Biochemist: The target is acyl carrier protein from Pseudomonas: MSDFLTDESGLEHQVKKVLSDYFSVSWTTIEIHSRLVEDLYVDSVGVVEIVMALNEAFGIDLPEEGVEQWKTVGDICELVNATARSLDRIH

The starting minibinder is: SRALRRYYRRQIRRFRRAIRILRRRSPRQNRWAIRRLLAFIREQLAILPDSEELQAEEEAAEELLAEAQ

In silico complex, binder last:
């Protein structure tokens, strides 16, 4: 149970599901390399909406400075993974 | 135009939903998100300064930010 957040494949799938629900599109059209602005047309409010959805789904609090660096879906996965690992306090 | 009116109606609904969600969660932990939302509302107000709906969303977001202080 606790390891599914550290599995890149499982984490990527969960992130894509959250984004798919938000955009009302098939999760198969969202790829790791999809660009938030250029490919998915995310605006500034969309960033807030995505952050709120991810925080709820993963039980985390994504940090602003990491969110500001987002360009692709892969960047989202990396930040979610890093934030979730920090919360687990694995040393 | 009709497309522009639909666009702003959609933005208003998005702002209302986001404010509702941010108010339910700890506002202090989401101060940066509230600021980002408020900045975007103000960008829309620069385009439509007489929109009473956008003015109401700005006021609601300002109240939420004050609660998050």
């Amino acid at each position: 149970m606790s390891d599914f957040l550290t599995d890149e494949s499982g984490l990527e799938h969960q992130v894509k599901k959250v984004l798919s629900d938000y955009f009302s599109v098939s999760w198969t059209t969202i790829e790791i390399h999809s660009r938030l602005v250029e490919d998915l047309y995310v605006d500034s409010v969309g960033v807030v909406e995505i952050v709120m959805a991810l925080n709820e789904a993963f039980g985390i609090d994504l940090p602003e400075e990491g969110v500001e660096q987002w360009k692709t879906v892969g960047d989202i996965c990396e930040l979610v993974n890093a934030t979730a690992r920090s919360l687990d306090r694995i040393h | 135009s009709r497309a522009l009116r639909r666009y702003y109606r959609r933005q208003i609904r998005r702002f209302r939903r986001a404010i509702r969600i941010l108010r339910r969660r700890s506002p202090r932990q989401n101060r940066w998100a509230i600021r980002r939302l408020l900045a975007f509302i103000r960008e829309q107000l620069a385009i439509l300064p007489d929109s009473e709906e956008l003015q109401a969303e700005e006021e609601a977001a300002e109240e939420l930010l004050a609660e998050a202080q």

All structures and binding changes discussed here are computed predictions, not measurements.

What happens with Arg14→Lys, Trp32→Tyr and Phe40→Arg together in the binder?

Structural biologist: That design ranks far worse than the start, our baseline. Originally, Arg14 forms salt bridges with target Asp43 and Glu49, Trp32 rests against target Val51, Glu64 and Val67, and Phe40 covers target Ser44 and Val45. The variant cannot be placed reliably, so its contacts are unknown and no single substitution can be blamed.

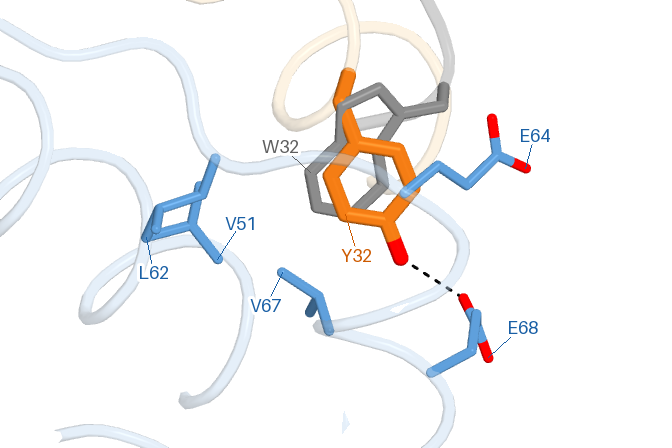
Binder Trp32→Tyr, with the old side chain gray, the new one orange, and target Val51, Leu62, Glu64, Val67 and Glu68 blue. Throughout, dashed lines are the polar contacts of just the one model drawn; a bond that most other predictions lack is treated as absent in the text.

Biochemist: What about Arg14→Ile alone?

Structural biologist: It is predicted to diminish binding greatly. Isoleucine touches target Val45 and Glu49, but cannot reproduce arginine's salt bridges or its hydrogen bond to target Tyr22. The binder shifts and its Arg17 pairs with Glu49, apparently too little to replace that polar network.

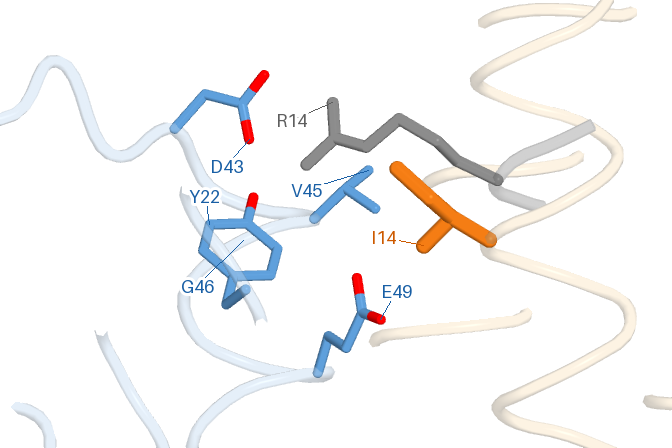
Binder Arg14→Ile beside target Tyr22, Asp43, Val45 and Glu49.

Biochemist: How do Arg14→Lys, Phe15→His and Phe40→Met fare?

Structural biologist: They come out behind in the prediction. Lysine keeps the salt bridge to target Asp43 but loses Glu49 and Tyr22. Histidine only grazes target Val45, where phenylalanine packed, while methionine preserves the contacts of binder Phe40. The pose also moves, so the cost is hard to apportion.

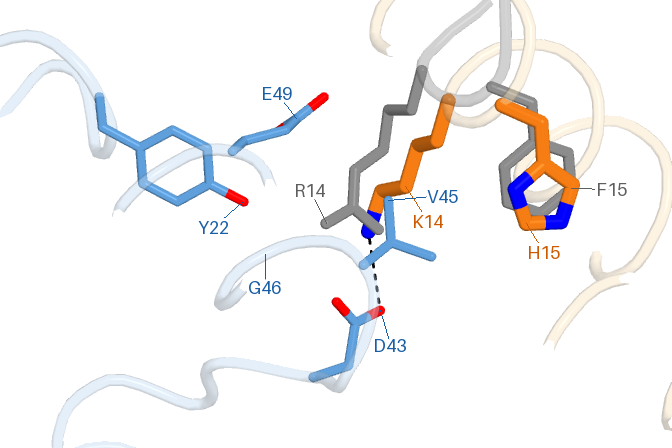
Binder Arg14→Lys and Phe15→His near target Tyr22, Asp43, Val45 and Glu49.

Biochemist: And Arg14→Asp?

Structural biologist: Predicted binding is sharply reduced. Aspartate still touches target Val45, but brings a negative charge close to target Asp43. Trading attraction for repulsion probably adds to the cost of losing arginine's bonds.

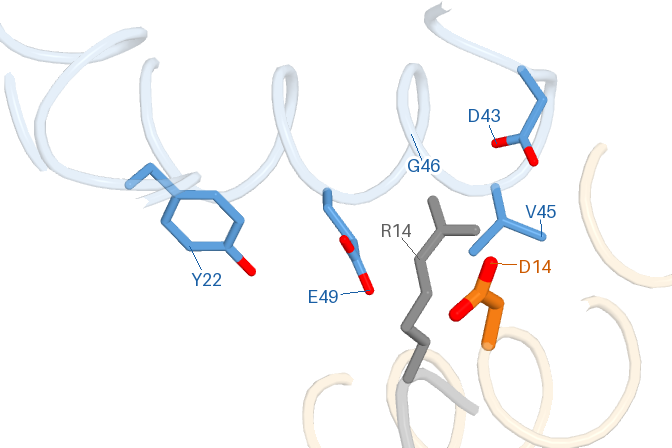
Binder Arg14→Asp with target Tyr22, Asp43, Val45 and Glu49.

Biochemist: What comes of Arg14→Asn, Arg17→Gln and Leu22→Phe?

Structural biologist: The design ranks far worse. In the baseline, Leu22 lies against target Met52 and Arg17 has no stable partner. Short, neutral asparagine cannot form Arg14's salt bridges, a plausible cause, but there is no dependable pose to check that against.

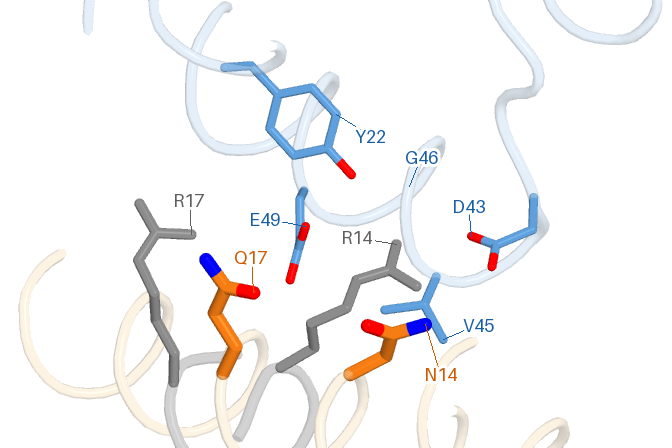
Binder Arg14→Asn and Arg17→Gln with target Tyr22, Asp43, Val45 and Glu49.

Biochemist: What about Arg28→Lys, Gln29→Leu and Ala68→Glu?

Structural biologist: This design is predicted to bind far more tightly, and all three substitutions enter the baseline. Lys28 pairs with target Asp61, whereas the arginine had no lasting contact. Leu29 packs against target Val51, whereas glutamine merely brushed Asp61. Binder position 68 has no stable target contact before or after.

The binder also settles differently: its Gln11 hydrogen-bonds to target Asp43, and its Phe15 and Trp32 gain contacts with target Ser44 and Val47, respectively. The new seating may underlie the gain, though this design alone cannot separate the substitutions.

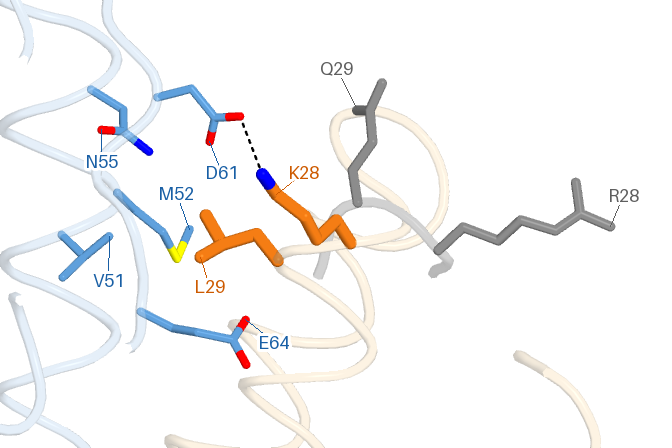
Binder Gln29→Leu and Arg28→Lys near target Val51, Asp61 and Glu64, with the old binder overlaid on the new pose.

Biochemist: From that baseline, what does Arg14→Phe do?

Structural biologist: It ranks worse. The ring maintains packing on target Val45 but gives up the bonds to Tyr22, Asp43 and Glu49. Nonpolar bulk seems to do only part of arginine's job at this acidic patch.

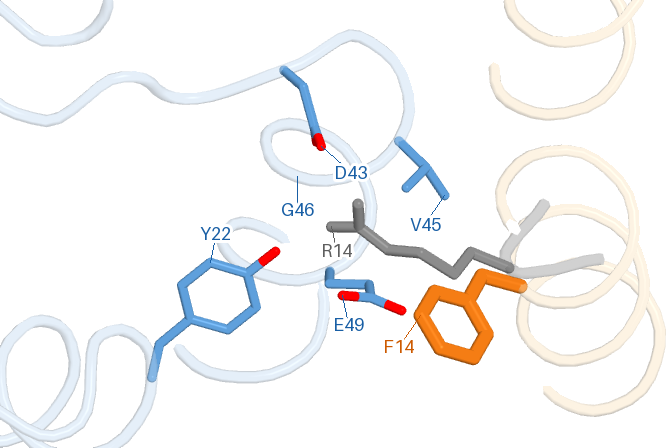
Binder Arg14→Phe beside target Tyr22, Asp43, Val45 and Glu49.

Biochemist: And Arg36→Tyr, in the binder's second helix?

Structural biologist: It comes out far behind in the prediction. Arg36 hydrogen-bonds to both the backbone and side chain of target Ser44, and forms a salt bridge with target Glu68. Tyrosine keeps the packing on target Val47 and Val48 but makes none of those bonds, suggesting that the polar tip matters most.

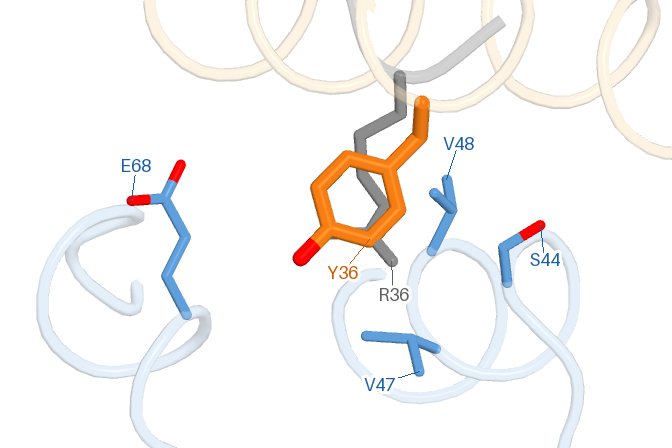
Binder Arg36→Tyr among target Ser44, Val47, Val48 and Glu68.

Biochemist: How does Phe15→His do by itself?

Structural biologist: Predicted binding is greatly reduced. Phenylalanine, on the first helix, covers target Ser44 and Val45, while histidine hardly reaches Val45. Binder Arg36 also loses a hydrogen bond to Ser44. The smaller, more polar ring probably fits this surface poorly.

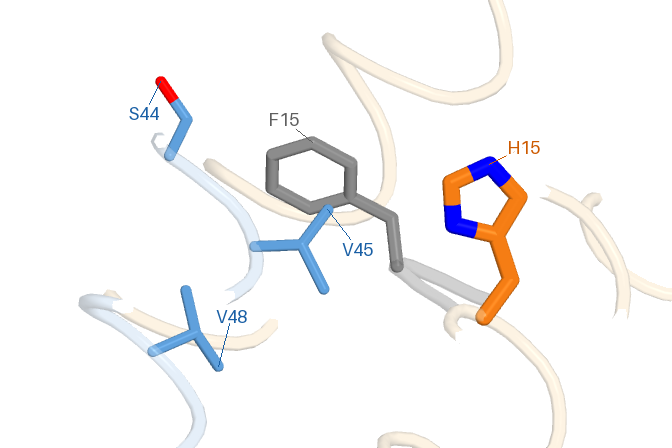
Binder Phe15→His beside target Ser44, Val45 and Val48.

Biochemist: What happens with Lys28→Arg?

Structural biologist: Restoring arginine is predicted to boost binding, and it joins the baseline. Lysine paired only with target Asp61. Arginine bridges Asp61 and Glu64, lies against Glu64 and hydrogen-bonds to the target's Leu62 backbone, as its broad guanidinium group can serve several partners. That apparently outweighs binder Leu29 leaving Val51 and binder Arg35 losing its salt bridge to Glu64. The same arginine had no stable partner at the start, so its value seems to depend on the pose.

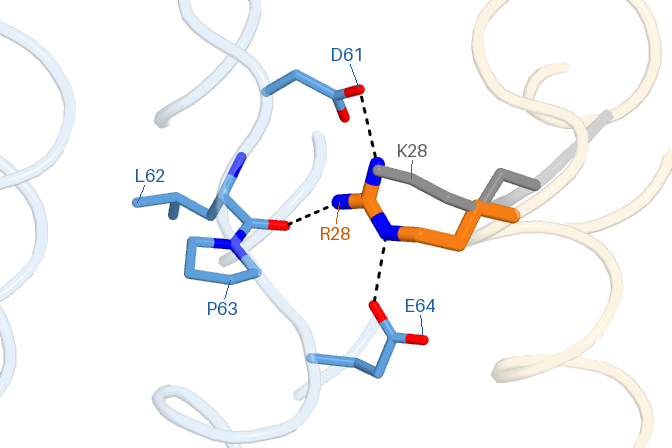
Binder Lys28→Arg with target Asp61, Leu62, Pro63 and Glu64.

Biochemist: What about Ser26→Leu, Arg28→Gln and Leu29→Ala?

Structural biologist: The design is predicted to bind far more weakly. Ser26, in a binder loop, had hydrogen-bonded to target Asp61, Leu29 had rested on target Glu64, and Arg28 had engaged both. None of the replacements holds a contact. The binder shifts, and new hydrogen bonds from its Asn30 and Trp32 do not appear to compensate.

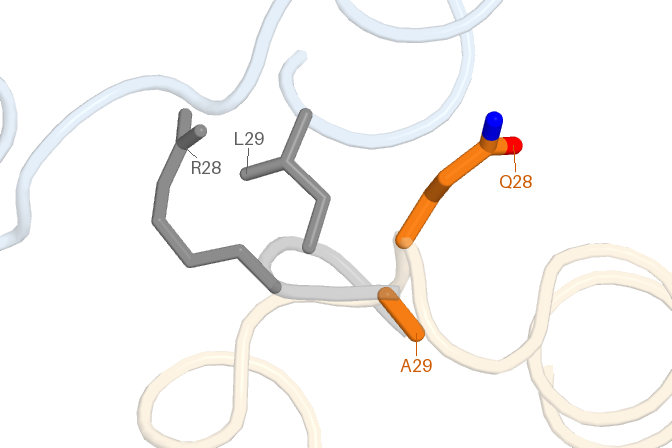
Binder Arg28→Gln and Leu29→Ala, with the old binder overlaid on the new pose.

Biochemist: And Leu29→Gln alone?

Structural biologist: That reversal ranks far worse. Glutamine lies against target Asp61 instead of Glu64, and the pose moves. Binder Arg28 loses its salt bridge to Asp61, while binder Gln11 and Phe15 lose target Asp43 and Ser44, respectively. This isolates leucine's importance, which may lie in seating the whole binder.

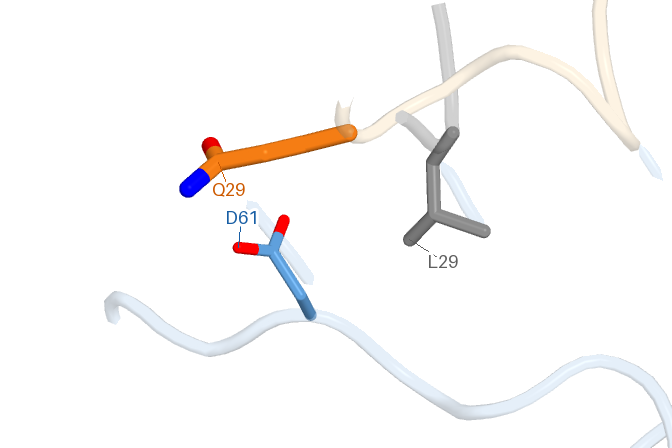
Binder Leu29→Gln near target Asp61, with the old binder superimposed on the new pose.

Biochemist: How does Phe15→Val fare?

Structural biologist: It is predicted to diminish binding substantially. Valine fails to keep the contacts with target Ser44 and Val45, and neighboring binder Arg14 loses its hydrogen bond to target Tyr22. Being hydrophobic seems insufficient here without phenylalanine's reach.

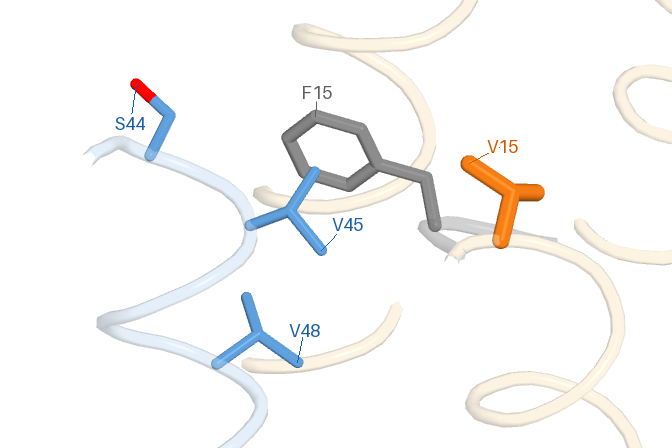
Binder Phe15→Val with target Ser44, Val45 and Val48.

Biochemist: What do Arg14→Tyr, Leu29→Ile and Arg35→Gly give?

Structural biologist: They come out far behind in the prediction, with no trustworthy pose. Arg35 only skimmed target Glu64, but glycine could weaken its helix. Tyrosine removes Arg14's charge, and isoleucine reshapes a side chain that rested on Glu64. Any of these might contribute.

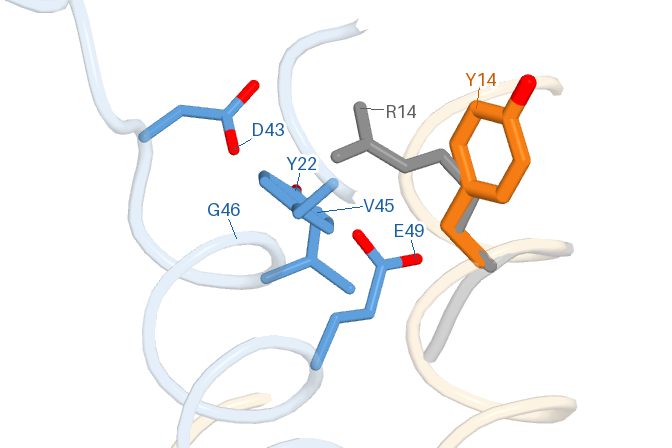
Binder Arg14→Tyr near target Tyr22, Asp43 and Glu49, with the variant overlaid on the earlier pose.

Biochemist: And Phe15→Met, Arg28→Lys and Leu29→His?

Structural biologist: Predicted binding is much reduced. Methionine makes only glancing contact with target Val45, lysine retains none of Arg28's partners, and histidine sits against target Asp61 rather than Glu64. Other designs show all three positions to be sensitive, so the loss may be shared.

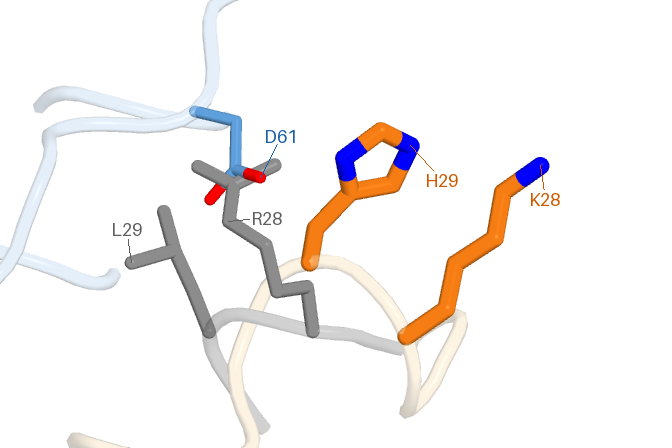
Binder Leu29→His and Arg28→Lys near target Asp61, with the old binder overlaid on the new pose.

Biochemist: What about Arg14→Met, Leu22→Ile and Arg36→Glu?

Structural biologist: This design ranks far worse. Isoleucine keeps the contact with target Met52, but methionine merely packs against target Glu49, and glutamate against target Val48. The salt bridges and hydrogen bonds of both arginines disappear, a likely cost against so acidic a target, although the effects cannot be separated.

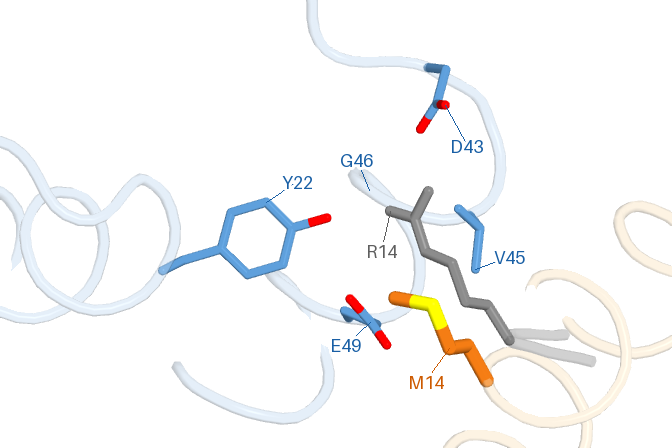
Binder Arg14→Met beside target Tyr22, Asp43, Val45 and Glu49.

Biochemist: Which design ranks best overall?

Structural biologist: The one carrying Gln29→Leu and Ala68→Glu, with Arg28 restored. It is predicted to bind far more tightly than the start, with a confidently modelled interface. Binder Glu68 has no stable target contact, and no comparison isolates its effect.

The sequence is: SRALRRYYRRQIRRFRRAIRILRRRSPRLNRWAIRRLLAFIREQLAILPDSEELQAEEEAAEELLAEEQ

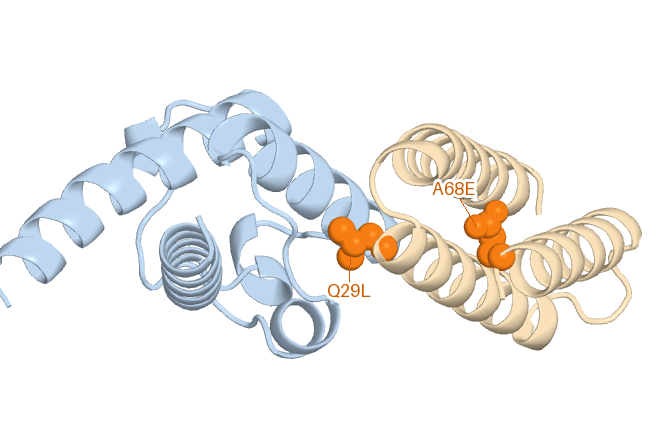
The final complex, with the target pale blue, the binder pale orange and side chains that differ from the start as orange spheres.

Biochemist: So what does this target want from a binder?

Structural biologist: The predictions favor nonpolar packing bordered by arginines that make several bonds at once. Binder Arg14 serves target Tyr22, Asp43 and Glu49; binder Arg28 serves target Asp61, Leu62 and Glu64; and binder Arg36 serves target Ser44 and Glu68.

They also favor a large nonpolar ring at binder position 15, over target Ser44 and Val45, and leucine at 29, which appears to set the pose. Binder Trp32 covers target Val47, Val48, Val51 and Val67, while binder Ala18, Ile21 and Leu22 gather around target Met52, though no single substitution tests those contacts.

The things to avoid, on these predictions, are neutral or acidic replacements for the three arginines, smaller or more polar side chains at 15, and glutamine at 29. Even lysine at 28, which keeps the charge, reaches fewer partners and ranks behind arginine.